A protein surface that mixes nonpolar side chains with charged ones sets a binder two tasks: to shelter the former from water, and to leave the latter either solvated or paired. The target here, a phage gp6-like head-tail connector family protein (or possibly one domain of it), presents such a surface, built mostly from helices with adjoining loops.

The target sequence is: MKNTFKIIELIPQTIWTLVEVKNYMRIEGNYDDDLINTLIDAAIMAAENFIKLTIITRRIEFVCNIKNQQNFHLKYQPIKELVKITLTNSDGSAIELQSRQYHLDMDRSLLCLNKTLENCHLLAEYFAGYDRISIPASIRHGILMHIAEMYDRERQNATSLSTEVKNLYLAYRQLKI

The starting design is a minibinder of 64 residues: MDESEAEELARKMIKESPDVVNLEEFKDLFLKYMPDFDLEDEEQLDEFAQIIRLYFKERRKLRR

The two are predicted to dock like this:
Amino acid sequence: MKNTFKIIELIPQTIWTLVEVKNYMRIEGNYDDDLINTLIDAAIMAAENFIKLTIITRRIEFVCNIKNQQNFHLKYQPIKELVKITLTNSDGSAIELQSRQYHLDMDRSLLCLNKTLENCHLLAEYFAGYDRISIPASIRHGILMHIAEMYDRERQNATSLSTEVKNLYLAYRQLKI
Amino acid sequence: MDESEAEELARKMIKESPDVVNLEEFKDLFLKYMPDFDLEDEEQLDEFAQIIRLYFKERRKLRR
């Protein structure tokens, strides 16, 4: 089975504002604003990589060539919203599935169809990620701590994710093969 | 990489693109010079953060 995932859009979202980070670190003035903004994004990226979750919301295009299949694992998690599912039959005709023809099993990260599909192309568009309200507090706090750790010049030589930050992330960490 | 190599890399990066405004642009520039770098590798994150700090240090010198 060939599954293709493509990030077609990143939805800008603020997990920590520049002002919030500067207040936490007690930084005055604008001298390091560009550096701090870059470190915010880097900390989010590092969290996504370590945890294997999508934090900043992304619009995902999933394509699968189906021989005989009913359930489809969606790689980018957590699943936030399914936009649409389009089936293209071997004759080139395409239909959009109605919401009653499928459901999401969030615990297993599965797109589940009401029946087994054969010999068609499935295209699903969905959103994965969090927003400021839905992000787990320990992940959000870990990002802030990590920003401060990367900014602190004395920590340049020991700057992998600290044990403290890793501990905040561990409950959410996804292990994939 | 050692500190001297990191400083040289940062200087090359700022000389090529002095107006980077977001992480995606920074990553593209960084990976051009470091194509084998694995940004998903926790142990390599140190070097990436170091280059970010050095890049903006050099940029501030040039904008004075």

All structures and outcomes below are computed predictions, and none comes from an experiment.

In the starting model, the binder's third helix lies along the site and supplies most of the interface, helped by its second helix and the loop between them. Each mutant is made from the best design so far, called the incumbent, and is compared with it.

The first mutant carries R60→L in the binder's third helix. Of the two, incumbent and mutant, the better predicted binder is the incumbent. R60 rests against target Y31 and forms a salt bridge with target D32, whereas leucine scarcely reaches either. A shorter, uncharged side chain apparently has little to offer this acidic loop.

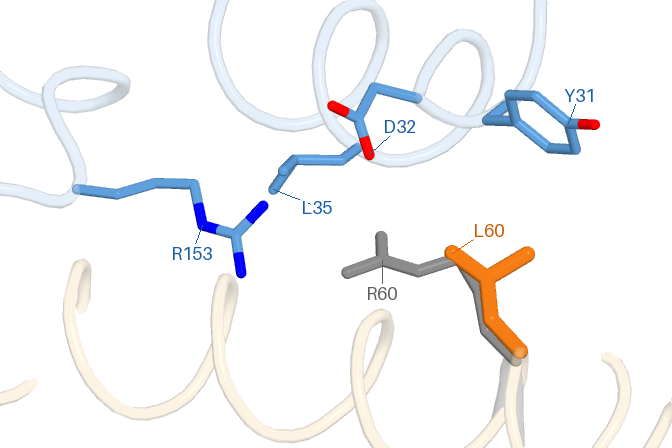
R60→L beside target Y31 and D32, with the old side chain gray, the new one orange and the target's residues blue. Each close-up shows one of several predicted models, with close polar atoms joined by dashes; only those that persist from model to model count as bonds in the text.

The substitution L23→M, in the second helix, is predicted to lower affinity. Leucine covers target D41, A42 and M45. Methionine touches T38 in place of M45, and elsewhere binder I52 loses its contact with target L39. The flexible, unbranched chain may fill this patch less firmly than leucine does.

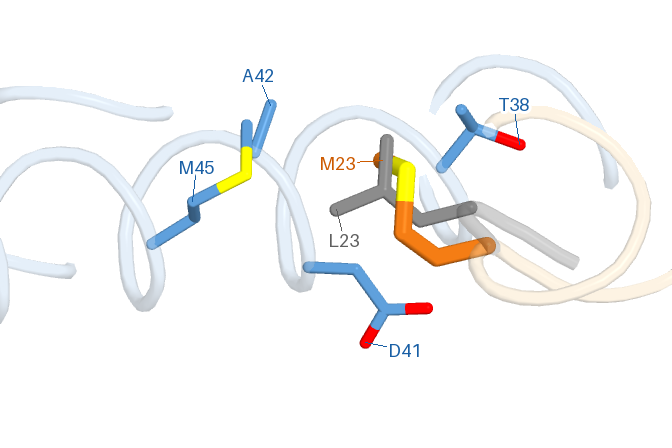
L23→M with target T38, D41, A42 and M45.

With F56→K in the third helix, computed affinity falls far below the incumbent's. The phenyl ring lies across target D34, L35 and T38, but the lysine mutant cannot be placed reliably on the target, so its contacts are unknown. A positive charge might seem suited to D34, yet the result suggests that the ring's broad nonpolar face matters more.

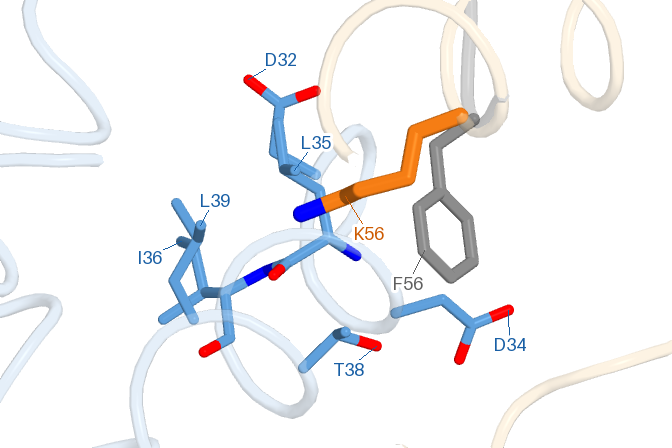
F56→K laid onto the earlier design's pose, near target D34, L35 and T38.

The next mutant puts L39→R in the binder's connecting loop. Between it and the incumbent, the prediction favors the incumbent. Arginine keeps the backbone hydrogen bond to target N49, touches M45 and pairs with E48, but it also approaches the like charge of target R58. Although binder V21 gains target D34, binder L23 and K27 lose target M45, and binder E40 loses N49. Repulsion and disturbed packing plausibly outweigh the new salt bridge.

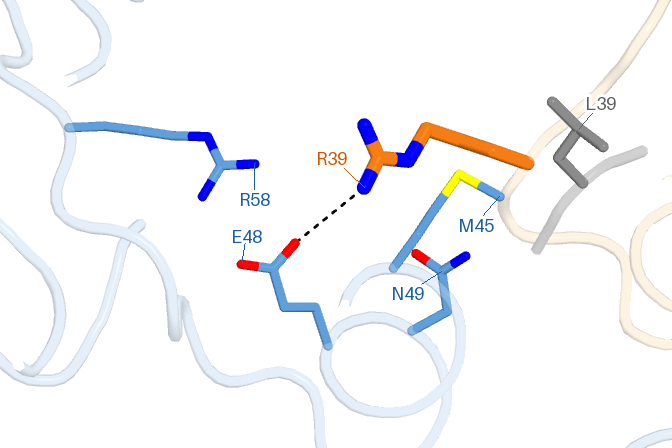
L39→R with target M45, E48, N49 and R58.

The combination of L23→Y, R53→Q and F56→Q is predicted to be strongly affinity-lowering. It alters the second helix's packing around target A42, the side chain that hydrogen-bonds to the backbone of target M150, and the ring over target L35. No dependable model of the complex emerges. Loss of F56 is a reasonable suspect, though the other substitutions may contribute.

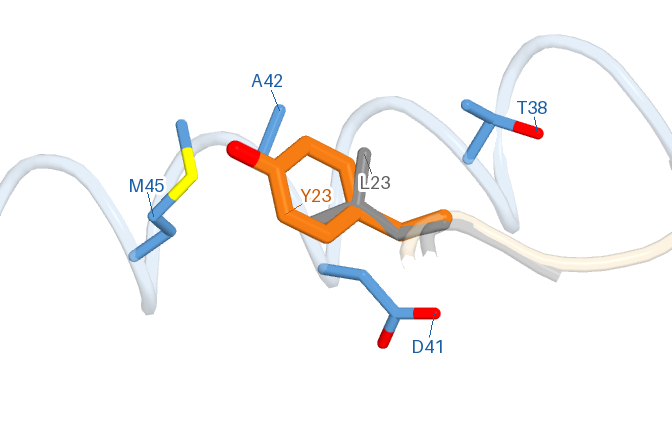
L23→Y laid onto the earlier design's pose, near target T38, D41, A42 and M45.

In silico, affinity declines steeply with L23→M, D46→N and F56→M together. In the incumbent, binder D46 hydrogen-bonds to the backbone of target T159 and S160. Asparagine removes its charge, while the methionines replace a branched chain and a flat ring with flexible ones. The binding geometry is again uncertain, and the blame cannot be divided.

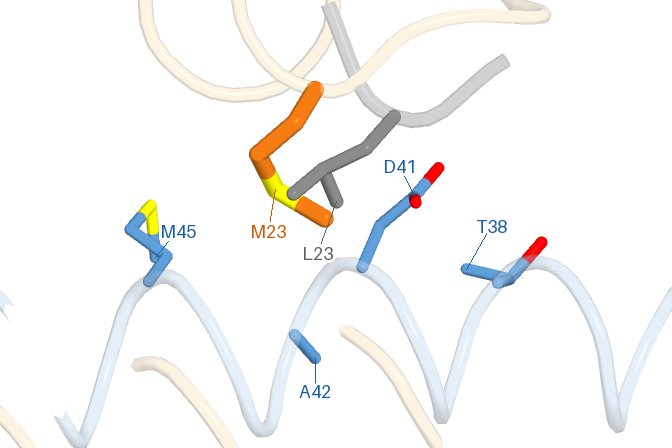
L23→M among target T38, D41, A42 and M45.

When R53→L, in the third helix, is set against the incumbent, the better predicted binder is the mutant. Arginine's hydrogen bond to the backbone of target M150 gives way to leucine packing against target L39 and M150. Binder V21 and L45 gain contacts, while binder K27, E40 and E42 lose some. These nonpolar target side chains probably suit a compact hydrocarbon better than a charged group. The mutant becomes the incumbent.

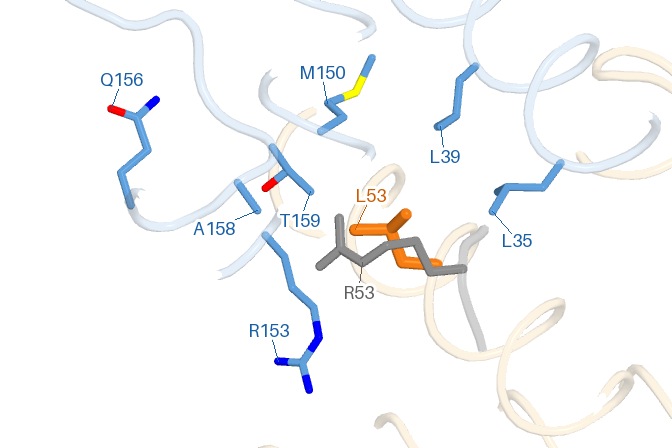
R53→L with target L35, L39, M150 and R153.

At the same position, L53→Y is modelled as affinity-lowering. Tyrosine leaves target L39 and M150 to lie against target R153. Contacts shift in both directions elsewhere, including loss of the backbone hydrogen bond between binder D46 and target T159. Like arginine, tyrosine may be too long and polar at its tip for the place leucine occupies.

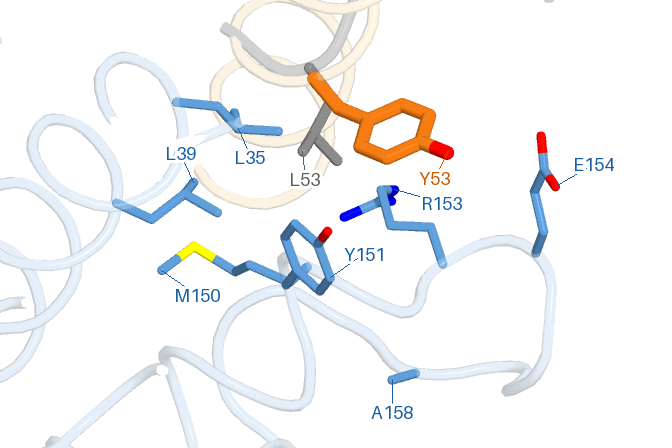
L53→Y with target L39, M150 and R153.

With L23→F, computed affinity is on par with the incumbent's. Leucine, which now touches target T38, D41 and M45, is replaced by a ring touching D41, A42 and M45. The binder's connecting loop gains contacts with target M45 and N49 as binder L45 loses them. The exchanges appear to cancel, and the incumbent stays.

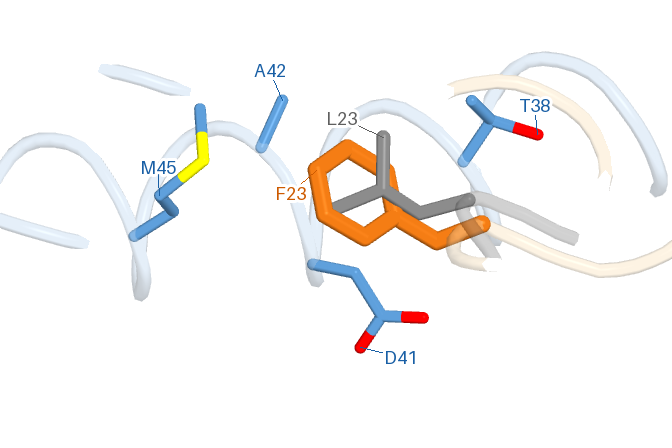
L23→F with target T38, D41, A42 and M45.

Another mutant combines V21→A, L23→F and L45→V. Of the two designs, the mutant is expected to bind better. F23 now spans target T38, D41, A42 and M45. In the third helix, V45 keeps target M45 and A46 but releases N49, while A21, in a loop, only grazes the target D34 that valine lay against. Binder L53 and L54 also reach target N157. Since L23→F alone is neutral, the smaller residues may help the ring settle, or may help in their own right. All three are carried forward.

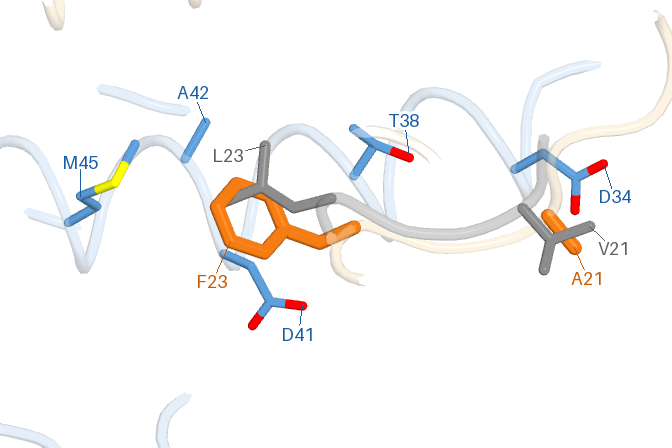
L23→F and V21→A with target D34, T38, D41, A42 and M45.

The mutant with F23→I, D41→E and A49→V is predicted to lower affinity. Isoleucine lacks the ring's contact with target T38, binder position 41 stays at the fringe of target N49, and valine adds target M150 to alanine's contact with T159. Binder L39 also loses its backbone hydrogen bond to N49. That loss and the reduced coverage at position 23 are possible causes.

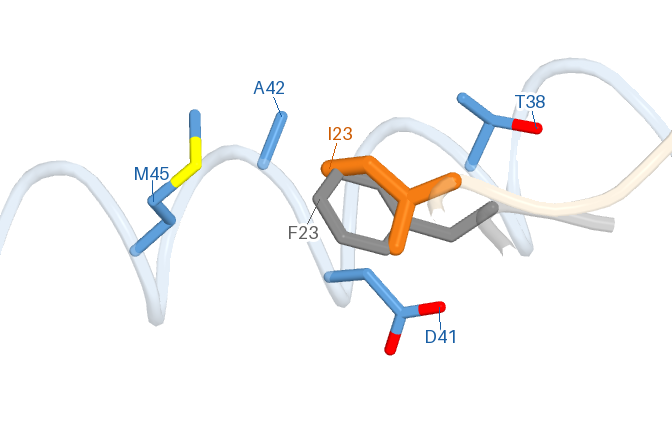
F23→I with target T38, D41, A42 and M45.

For F26→M, Q50→N and I52→K together, computed affinity drops far below the incumbent's. Binder F26 and I52 both rest on target T38, and Q50 lies against target N157 and T159. The mutant yields no trustworthy arrangement to compare. Burying a lysine charge where isoleucine packs could be costly, but that substitution is not tested alone.

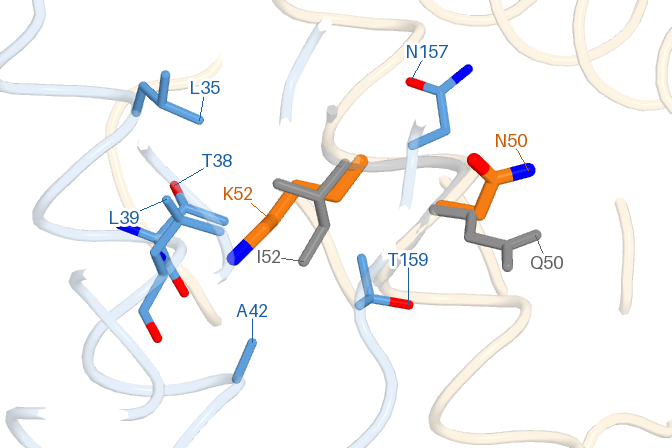
I52→K and Q50→N laid onto the earlier design's pose, near target T38, N157 and T159.

Between the incumbent and the F56→H mutant, the better predicted binder is the incumbent. Histidine retains the contacts with target D34, L35 and T38 and even adds a hydrogen bond to T38. However, binder L53 shifts from target L39 and N157 to L35, and binder V45 loses target M45. A new hydrogen bond need not repay the cost of taking a more polar ring out of water.

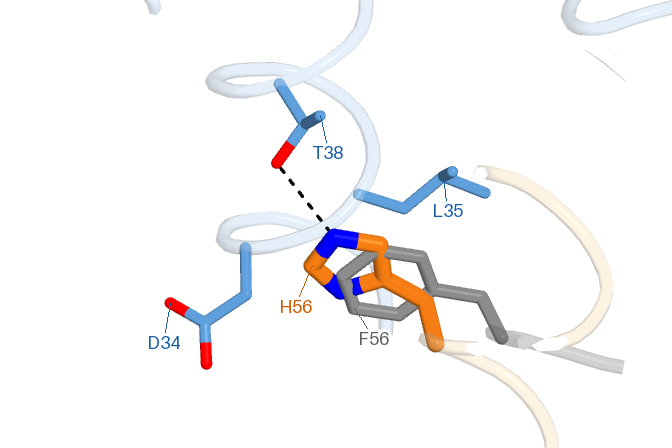
F56→H with target D34, L35 and T38.

The loop substitution A21→S is modelled as affinity-preserving. Alanine and serine both merely brush target D34, so the added hydroxyl seems to find no useful partner. The incumbent keeps its alanine.

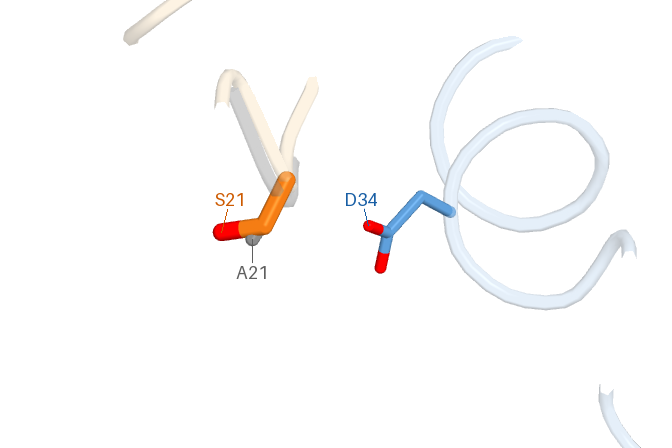
A21→S beside target D34.

In silico, A49→V alone leaves affinity level with the incumbent's. This third-helix position keeps target T159 and gains M150, but binder R60 loses a salt bridge with target E154 and nears the positive R153, and binder L53 and L54 give up some packing. Gains and losses seem to balance, and valine is not retained. The earlier triple mutant containing it therefore probably owes its decline to its other substitutions or to their combination.

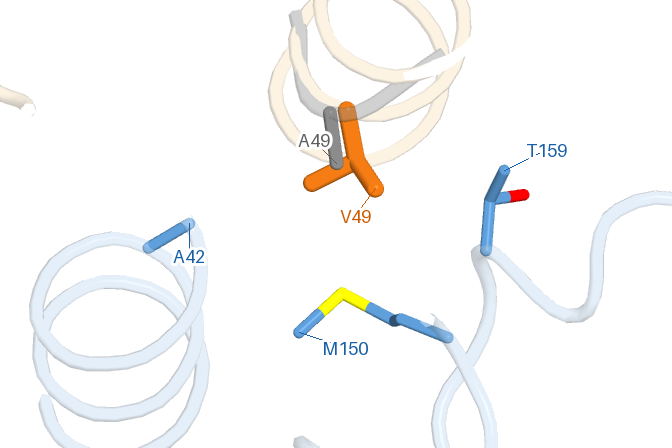
A49→V with target A42, M150 and T159.

Against a mutant bearing V20→K, V45→L and D46→E, the incumbent is by far the better predicted binder. Loop residue V20 hardly meets target D34, and lysine finds no lasting partner. L45 keeps target A46 but loses M45. E46 still touches target T159 and S160 but lacks the backbone hydrogen bond to T159, and binder L53 loses target L39 and N157. Longer side chains at adjacent positions may displace the third helix, although their separate effects are unknown.

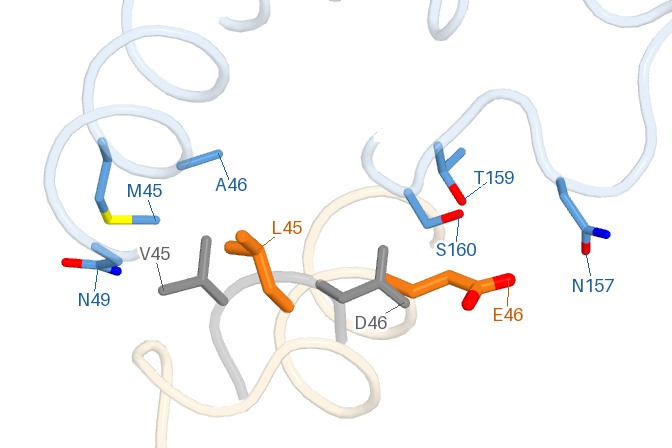
D46→E and V45→L with target M45, A46, T159 and S160.

The substitution A49→L is predicted to enhance affinity. Where alanine touches only target T159, leucine also reaches target A42 and M150. Binder L53 regains M150, although it and L54 leave target N157 and binder R59 loses packing against target D34. Valine reaches M150 but not A42, which suggests that leucine's extra length fills space that the smaller residues leave open. This mutant becomes the incumbent.

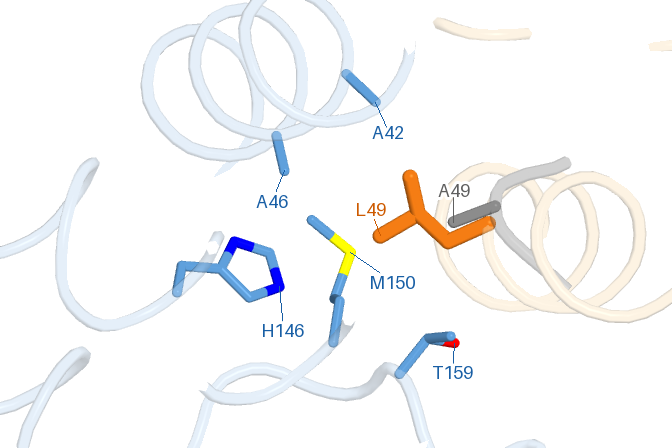
A49→L with target A42, M150 and T159.

The best design overall thus carries V21→A, L23→F, L45→V, A49→L and R53→L. Its interface is modelled with confidence, and it is predicted to bind far better than the starting design.

Its sequence is: MDESEAEELARKMIKESPDVANFEEFKDLFLKYMPDFDLEDEEQVDEFLQIILLYFKERRKLRR

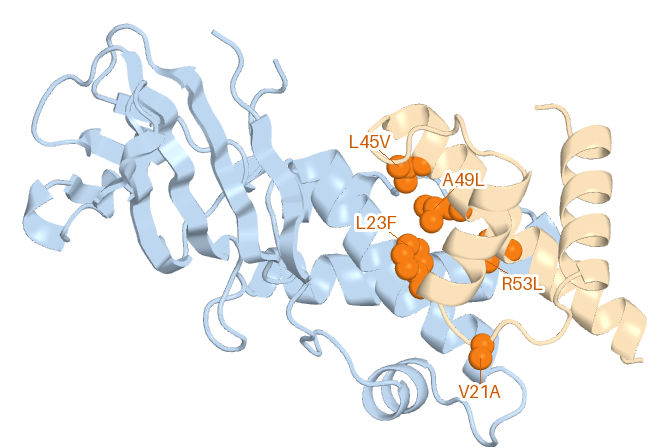
The whole final complex, with the target pale blue, the binder pale orange and the side chains that differ from the start as orange spheres.

For this target, the predictions favor a continuous nonpolar face with closely fitted side chains. Leucines at binder positions 49 and 53 together cover target L39, A42 and M150. Binder F56 lies over target L35 and, with I52, against T38, and every mutant that replaces F56 fares worse. Binder F23, V45 and F48 gather around target M45, with F23 and V45 favored as part of a set that includes A21.

Around this face, the favored design keeps its polar contacts. Binder R59 and R60 pair with target D34 and D32, and binder E42 with target R173. Backbone hydrogen bonds join binder D46 to target T159, and binder L39 and E40 to target N49. The predictions discourage charged or polar side chains at binder positions 53 and 56, a leucine in place of R60, and a positive charge near target R58. They also suggest judging any new salt bridge or hydrogen bond by the packing it may displace.